The starting design was an antibody Fv set against a polymerase beta nucleotidyltransferase domain-containing protein from Halovivax. It sat across two helical stretches of the target, with the heavy chain making most of the contacts and the light chain reaching toward the N-terminal loop.

Target sequence: MEPPAETTHRRAAAAFGRSVRDRFDDELEAIHLFGSVVRREERGVDSDVDLLVVLSDDADESRVTEEIRTIAYDIELDYGVVLSLVIRTQSALERDRNQPFVRTVTRTGQTLYG

Starting design: VH: QVQLQESGAEVMKPGASVKISCKATGYTFRSLAIEWMKQRPGGGLEYIGEIILKYGSTYYNEKFKGKATFTADTSSNTAYMQLSSLTSEDSAVYYCARIQGGEDYWGQGTTLTVSS VL: DIELTQSPATLSVTPGDSVSLSCRASQSVGSNLHWYQQKSHEPPRLLIKYASQRLSGIPSRFSGSGSGTDFTLSINSVETEDFGMYFCGQLSDDPLTFGGGTKLEIK

Backbone model:
Amino acid sequence: MEPPAETTHRRAAAAFGRSVRDRFDDELEAIHLFGSVVRREERGVDSDVDLLVVLSDDADESRVTEEIRTIAYDIELDYGVVLSLVIRTQSALERDRNQPFVRTVTRTGQTLYG
Amino acid sequence: QVQLQESGAEVMKPGASVKISCKATGYTFRSLAIEWMKQRPGGGLEYIGEIILKYGSTYYNEKFKGKATFTADTSSNTAYMQLSSLTSEDSAVYYCARIQGGEDYWGQGTTLTVSS
Amino acid sequence: DIELTQSPATLSVTPGDSVSLSCRASQSVGSNLHWYQQKSHEPPRLLIKYASQRLSGIPSRFSGSGSGTDFTLSINSVETEDFGMYFCGQLSDDPLTFGGGTKLEIK
Repeated sequence: MEPPAETTHRRAAAAFGRSVRDRFDDELEAIHLFGSVVRREERGVDSDVDLLVVLSDDADESRVTEEIRTIAYDIELDYGVVLSLVIRTQSALERDRNQPFVRTVTRTGQTLYG
Repeated sequence: QVQLQESGAEVMKPGASVKISCKATGYTFRSLAIEWMKQRPGGGLEYIGEIILKYGSTYYNEKFKGKATFTADTSSNTAYMQLSSLTSEDSAVYYCARIQGGEDYWGQGTTLTVSS
Repeated sequence: DIELTQSPATLSVTPGDSVSLSCRASQSVGSNLHWYQQKSHEPPRLLIKYASQRLSGIPSRFSGSGSGTDFTLSINSVETEDFGMYFCGQLSDDPLTFGGGTKLEIK
């Protein structure tokens, strides 16, 4: 049996957040934790750590996204979890504010940075 | 076959600072989170915080903010912990460790004695 | 912070006795509770990870049980090498926290 991955979710999310913030402070608007970890943490039923990363509109989106995904992979290996990233610019997120996903994160997400 | 080797015991005067090293070898991970612990004589373990060697990112237990500072040298796979403004309350054995995920790698411990 | 309370503080037993050590968490840690043994002047040694998973090389007389907030380490037929300190530790939430320990000593 594999270890229960949900027990390290919040620590892994925090470590991811710190590592991204430290490297991309000027290009980063926010990082939000969302999904089943936030809504159902007492159940521990979802092994993924769902994260929304919001980049500034000035960011070199392609380069920064690639670097952020590298950090995520290293954190996954170090903490034994799966990180599911959604990466959006601030303006793209604002255009989609009424989409079900964005509304859900806005209502129920936990902000790690921003 | 991860091994953690700490620097040797230290005897210091109050008000001084000390830097303890932790060299990691035998790694198969791309990154490494290293935890730091304090254990006073006859006491339990207190978690000071962690550093991720590859990224230098740190977490500090609130109790140790302002007391402990972590740094890393990725070229030598070495983590460092500096303790500042030493008092007799800082006399303890300090461990670097890798224990998250159910792992069991510990340094041998660095004994710090702070005496006037 | 998640507080871990171990009881009893001391167990005085004769080799061959069976014992149970308790660890209670102030809030749920799921299964992310681990048991360590520590001998004088040595770093801790992990015995049981994730509440019940015995590490390779640990004698089968050691077993762990529990989840959430209430955990037990059992030692069936204590041997002389088992005397020492036993700590529980939770790795669920930052900051990591450890119990105050149970000393297992010869009667």

All structures and binding outcomes described here were computed, not measured. Numbering is sequential along each chain, and antibody residues are marked heavy or light.

Opposite charges faced each other across the interface. Heavy Arg30 and Lys54 formed salt bridges with target Asp74, as heavy Arg98 did with target Asp78. Heavy Glu50 paired with target Arg11 and Arg18, and light Asp94 with target Arg11. Heavy Tyr55 lay across both helices.

## Trial 1: Heavy 57 and light 50

With arginine in place of heavy Ser57 and serine in place of light Tyr50, predicted affinity for the target decreased sharply. Heavy Ser57, in CDR-H2, had rested against target Arg18 and Ser19 and hydrogen-bonded to the latter, while light Tyr50 had lain on target Pro4. The variant docked differently, its new arginine pairing with target Glu94. A salt bridge elsewhere evidently did not make up for the original arrangement, and the starting design was kept.

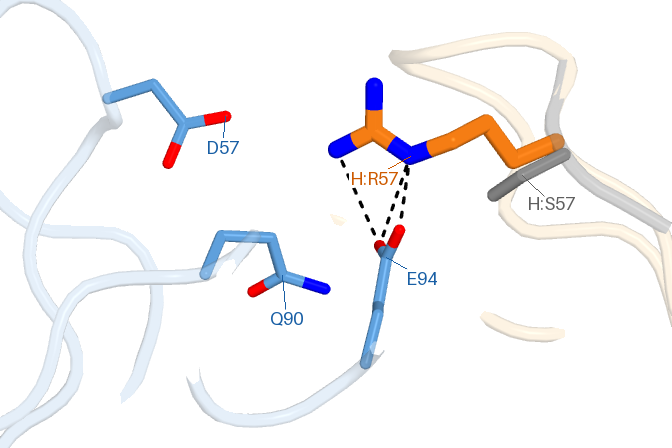
Arginine (orange) in place of heavy Ser57 (gray), with target Asp57, Gln90 and Glu94 (blue) and the old binder laid onto the new pose. In every panel, a dashed line is a polar contact in that particular model; a bond that most other predictions lack is treated as absent in the text.

## Trial 2: Heavy 32

Modelled binding worsened with isoleucine in place of heavy Leu32. Both isomers only grazed target Asp78, but nearby heavy Arg30 lost its packing against target Leu77. Isoleucine branches closer to the backbone and may have altered how CDR-H1 presented its other residues.

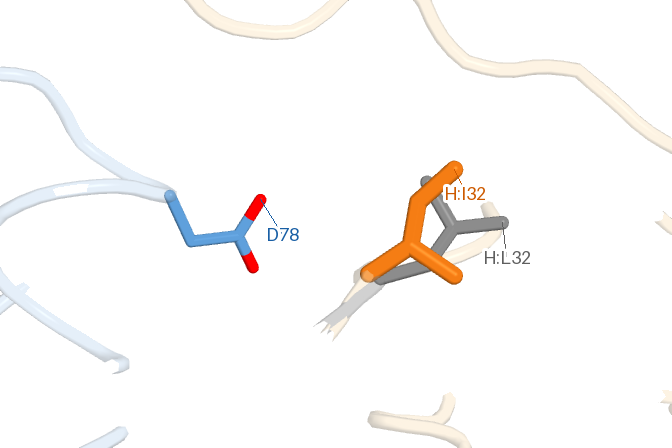
Isoleucine in place of heavy Leu32, with target Asp78.

## Trial 3: Heavy 99

The form with leucine in place of heavy Ile99 was predicted to perform better than the starting design. Neither side chain kept a steady hold on the target, so direct contacts did not explain the gain. Moving the branch away from the backbone may have suited the base of CDR-H3. This variant became the best design so far.

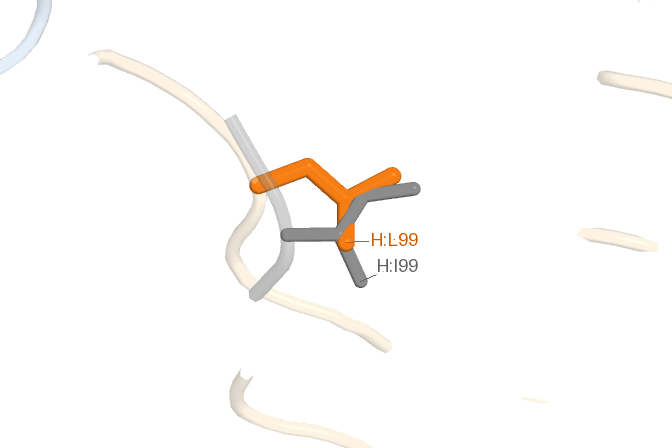
Leucine in place of heavy Ile99, with no target residue near enough to draw.

## Trial 4: Heavy 57

Given asparagine in place of heavy Ser57, affinity was expected to fall far below that of the best design so far. The serine had fitted against target Arg18 and hydrogen-bonded to target Ser19, whereas the variant could not be placed reliably. Since asparagine can also form hydrogen bonds, this lone replacement suggested that serine's small size or exact geometry mattered.

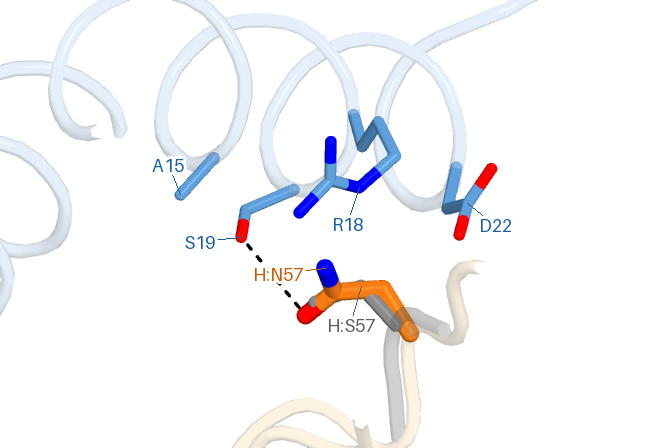
Asparagine in place of heavy Ser57, with target Ala15, Arg18, Ser19 and Asp22.

## Trial 5: Heavy 32 and 33

With lysine in place of heavy Leu32 and leucine in place of heavy Ala33, the modelled interface bound worse. The lysine, like its predecessor, only brushed target Asp78. Heavy Leu33 kept the alanine's contact with target Tyr79 and added target Asp78, but heavy Tyr55 came away from target Ser19. Extra bulk in CDR-H1 may have disturbed the neighbouring loop, although neither replacement was tested alone.

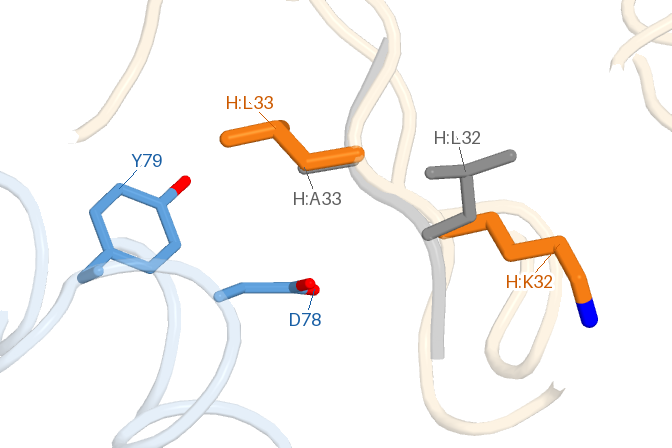
Leucine in place of heavy Ala33 and lysine in place of heavy Leu32, with target Asp78 and Tyr79.

## Trial 6: Heavy 55, light 31 and 52

With isoleucine in place of heavy Tyr55, asparagine in place of light Ser31 and tyrosine in place of light Ser52, predicted affinity decreased greatly. Heavy Tyr55 had spread over target Ser19, Arg23, Ile71 and Asp74, hydrogen-bonding to the aspartate, while the light serines had made little or no contact. No dependable pose emerged. Losing the heavy-chain tyrosine was the likeliest cause, since isoleucine has neither its broad ring nor its hydroxyl.

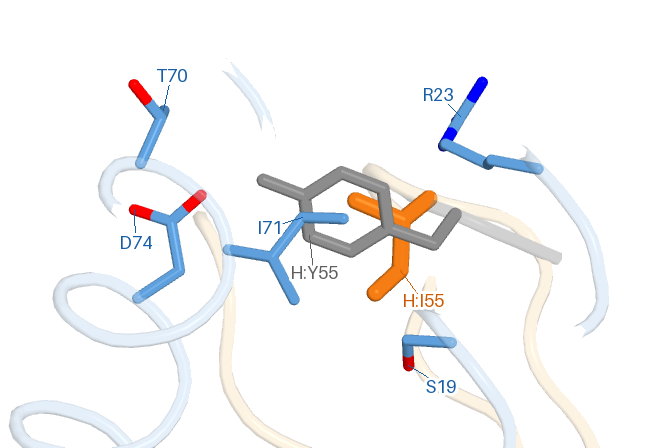
Isoleucine in place of heavy Tyr55, laid onto the earlier pose, with target Ser19, Arg23, Ile71 and Asp74.

## Trial 7: Heavy 30, 33 and 100

With valine in place of heavy Arg30, isoleucine in place of heavy Ala33 and tyrosine in place of heavy Gln100, computed binding worsened severely. In the best design so far, the arginine had no lasting contact, but the alanine and glutamine both leaned on target Tyr79. Enlarging both may have crowded that residue, though the variant's placement was too uncertain to tell.

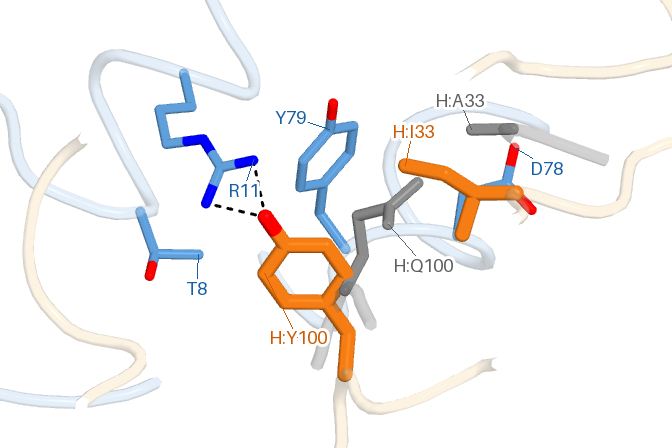
Tyrosine in place of heavy Gln100 and isoleucine in place of heavy Ala33, with target Thr8, Arg11, Asp78 and Tyr79.

## Trial 8: Heavy 57 and 100

The form with lysine in place of heavy Ser57 and leucine in place of heavy Gln100 was predicted to perform far worse than the best design so far. The serine had engaged target Arg18 and Ser19, and the glutamine target Tyr79; the variant found no convincing pose. A long, positive side chain beside target Arg18 was plausibly a poor fit, but the leucine may have contributed.

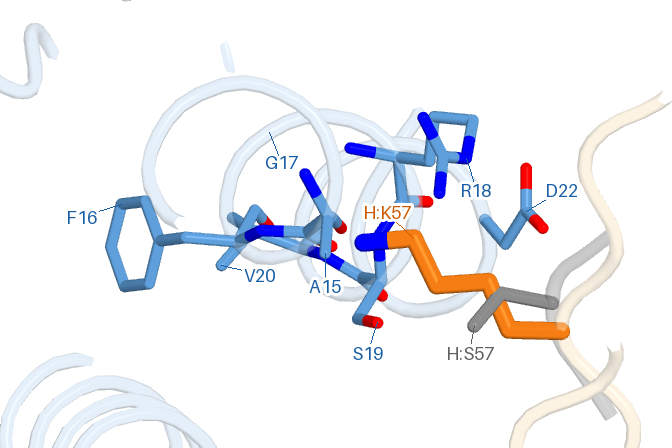
Lysine in place of heavy Ser57, laid onto the earlier pose, with target Ala15, Arg18, Ser19 and Asp22.

## Trial 9: Heavy 100 and 101, light 32

Given asparagine in place of both heavy Gln100 and heavy Gly101, and glutamate in place of light Asn32, affinity was expected to increase. Heavy Asn100 stayed against target Tyr79 and added a hydrogen bond to target Arg11. Heavy Asn101 settled onto target Tyr79 and Gly80, where glycine had hardly reached the surface. In CDR-L1, a hydrogen bond to the backbone of target Thr7 gave way to one with that of target Thr8, against which the glutamate also rested.

Any of these closer contacts could have helped. All three replacements were carried forward, alongside heavy Leu99.

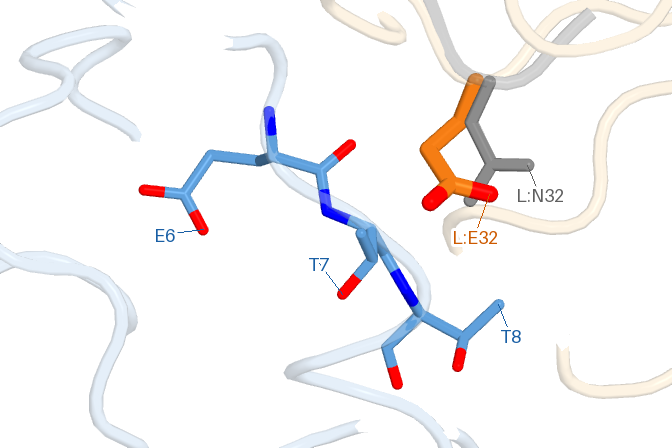
Glutamate in place of light Asn32, with target Glu6, Thr7 and Thr8.

## Trial 10: Heavy 104 and light 55

With threonine in place of heavy Asp104 and isoleucine in place of light Leu55, the modelled interface bound better. Neither position, in CDR-H3 and CDR-L2 respectively, made steady contact before or after, so the effect appeared indirect. Heavy Ala33 and Leu99 now pressed on target Asp78, and heavy Tyr47, in the framework, hydrogen-bonded to target Arg11. Heavy Arg98 lost its salt bridge to target Asp78, and heavy Asn100 released target Arg11 and Tyr79.

CDR-H3 may have resettled in response to either replacement. Both became part of the best design so far.

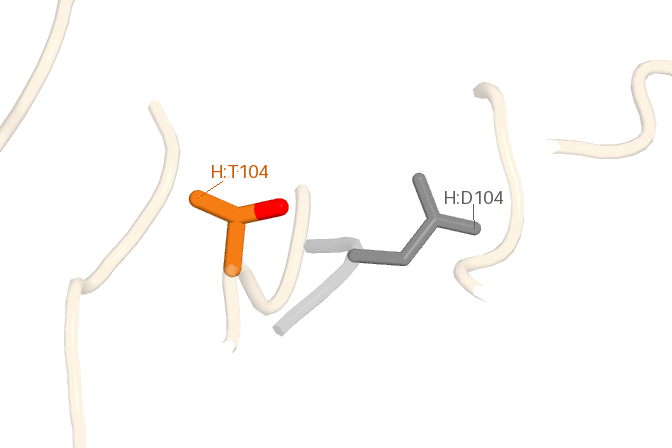
Threonine in place of heavy Asp104, with no target residue near enough to draw.

## Trial 11: Heavy 55 and light 32

With glutamate in place of heavy Tyr55 and isoleucine in place of light Glu32, predicted affinity decreased steeply. The tyrosine had bridged the helices, and light Glu32 had by now formed hydrogen bonds with target His9. The antibody moved elsewhere, bringing heavy Glu55 to target Glu94 and light Ile32 to target Arg39 and Thr108. At the original site, the new carboxylate would probably have repelled target Asp74, and the isoleucine side chain could offer no hydrogen bond.

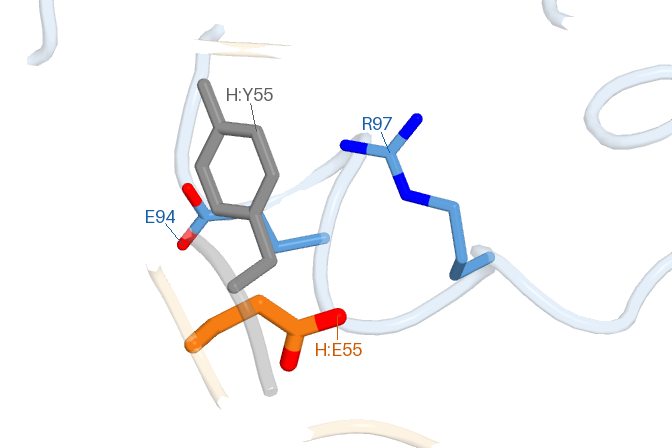
Glutamate in place of heavy Tyr55, with target Glu94 and Arg97 and the old binder laid onto the new pose.

## Trial 12: Heavy 100 and 102

With aspartate in place of heavy Asn100 and serine in place of heavy Gly102, computed binding became far worse. The aspartate paired with target Arg11 and met target Tyr79, where asparagine had made only glancing contact with the target. However, the glycine's main-chain hydrogen bonds with the backbone of target Asp78 and Tyr79 disappeared. The pose shifted, and heavy Ala33 and Leu99 lost their packing on target Asp78, while heavy Arg98 regained its salt bridge there. Added charge pairs apparently could not substitute for the earlier fit.

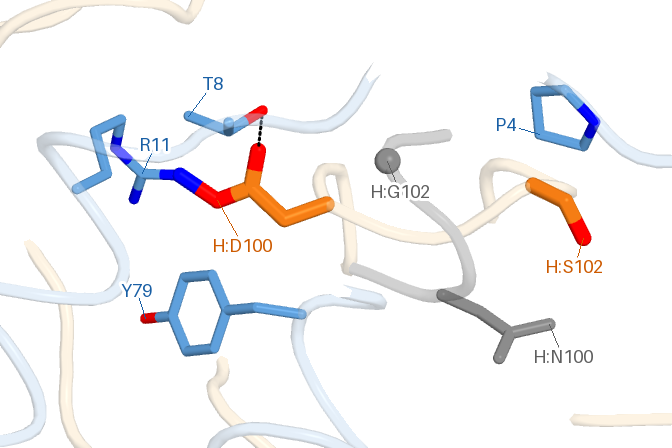
Aspartate in place of heavy Asn100 and serine in place of heavy Gly102, overlaid in the new pose, with target Arg11 and Tyr79.

## Trial 13: Heavy 35, 100 and 101

The form with aspartate in place of heavy Glu35, leucine in place of heavy Asn100 and methionine in place of heavy Asn101 was predicted to perform far worse than the best design so far. The shorter acid still paired with target Arg11, and the leucine gained contact with target Tyr79. But heavy Asn101 had bonded backbone to backbone with target Leu77 and Asp78, whereas methionine, in a shifted pose, merely skimmed target Thr7. Disturbance of CDR-H3 was again a plausible cause.

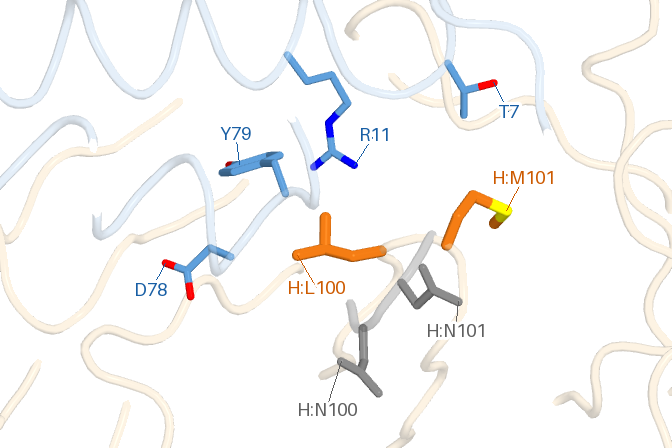
Methionine in place of heavy Asn101 and leucine in place of heavy Asn100, overlaid in the new pose, with target Thr7, Arg11, Asp78 and Tyr79.

## Trial 14: Heavy 31, 57 and 100

Given tyrosine in place of heavy Ser31, isoleucine in place of heavy Ser57 and phenylalanine in place of heavy Asn100, affinity was expected to decrease greatly. The serines had hydrogen-bonded to target Asp78 and Ser19, respectively. The variant took a different pose, with the tyrosine around target Glu29 and His32, the isoleucine on target Gln99, Val102 and Arg103, and the phenylalanine just reaching target Arg107. The original polar site probably could not accommodate so much added bulk.

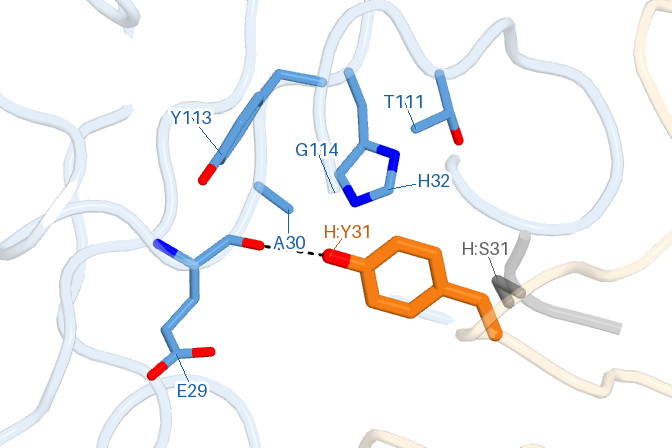
Tyrosine in place of heavy Ser31, overlaid in the new pose, with target Glu29, Ala30, His32 and Thr111.

## Trial 15: Heavy 101 and 102

With phenylalanine in place of heavy Asn101 and histidine in place of heavy Gly102, the modelled interface bound far worse. The backbone pairing with target Leu77 through Tyr79 vanished as the pose shifted, and the new residues only brushed target Pro3 and Glu2. Their rings may have kept the two main chains from approaching closely.

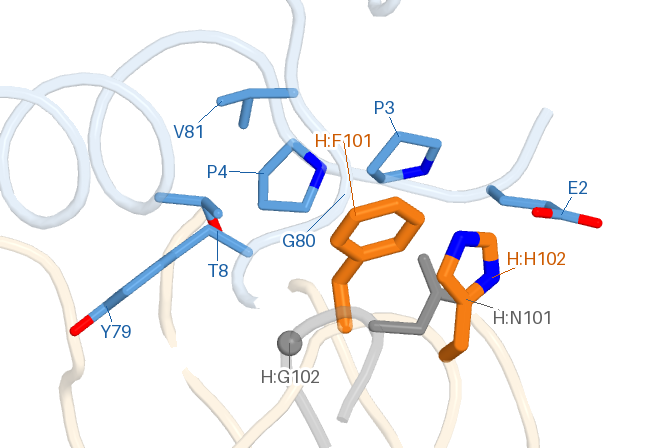
Phenylalanine in place of heavy Asn101 and histidine in place of heavy Gly102, overlaid in the new pose, with target Glu2, Pro3 and Tyr79.

## Trial 16: Heavy 31 and 99, light 30

With threonine in place of heavy Ser31, phenylalanine in place of heavy Leu99 and threonine in place of light Gly30, predicted affinity dropped sharply. The serine had engaged target Asp74 and Asp78, and the leucine target Asp78 and Tyr79, while the glycine had scarcely met target Glu6. Crowding around target Asp78 was possible, but without a trustworthy pose the cause remained open.

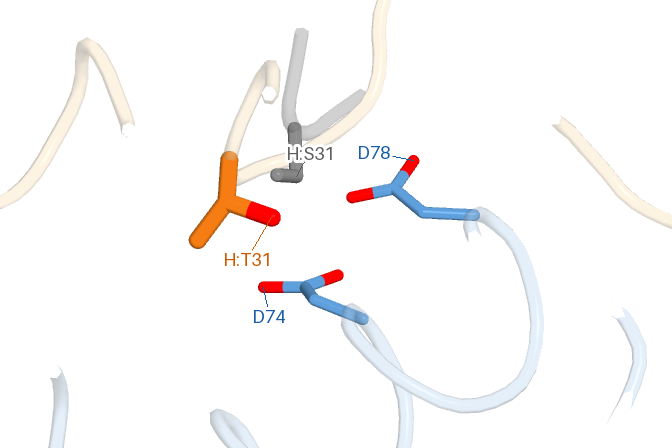
Threonine in place of heavy Ser31, laid onto the earlier pose, with target Asp74 and Asp78.

## Trial 17: Heavy 101

Computed binding worsened with glycine in place of heavy Asn101, a return to the starting residue. The pose shifted, and the backbone bonds to target Leu77 and Asp78 gave way to faint contact with target Asp78 through Gly80. This reversal isolated a contribution from the asparagine. Because glycine, methionine and phenylalanine all have the necessary backbone groups, yet none kept those bonds, asparagine may have favored the loop shape that presented them.

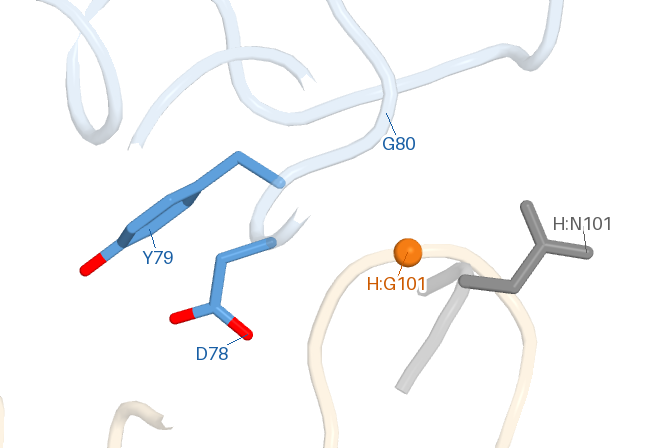
Glycine in place of heavy Asn101, overlaid in the new pose, with target Asp78, Tyr79 and Gly80.

## The final design and the target's preferences

The best design overall came from trial 10. It carried heavy Leu99, Asn100, Asn101 and Thr104 with light Glu32 and Ile55. It was predicted to bind far better than the start, through a confidently modelled interface.

Final design: VH: QVQLQESGAEVMKPGASVKISCKATGYTFRSLAIEWMKQRPGGGLEYIGEIILKYGSTYYNEKFKGKATFTADTSSNTAYMQLSSLTSEDSAVYYCARLNNGETYWGQGTTLTVSS VL: DIELTQSPATLSVTPGDSVSLSCRASQSVGSELHWYQQKSHEPPRLLIKYASQRISGIPSRFSGSGSGTDFTLSINSVETEDFGMYFCGQLSDDPLTFGGGTKLEIK

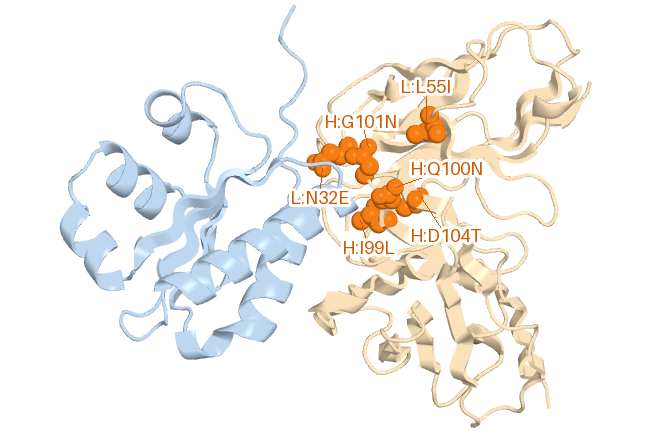
The final complex, with the target pale blue, the binder pale orange and the side chains that differ from the start as orange spheres.

The predictions favored a binder that matched the target's charges. Acidic heavy Glu35 and Glu50 and light Asp93 and Asp94 met the basic patch of target Arg10, Arg11 and Arg18, while basic heavy Arg30 and Lys54 met target Asp74. Most of these pairings were never varied. The favored designs also kept a hydrogen-bonding aromatic ring at heavy 55, small residues at heavy 31 and 33, a polar side chain at light 32 and, with the support of a lone replacement, serine at heavy 57.

In CDR-H3, the predictions favored leucine at heavy 99, asparagine at heavy 101 and glycine at heavy 102, with the loop's backbone paired against target Leu77 through Tyr79. They went against variants with added bulk at heavy 31, 33, 57 or 102, large nonpolar residues at heavy 101, or no tyrosine at heavy 55, although much of that evidence came from combined replacements. New salt bridges brought no predicted gain when they came at the expense of this close fit.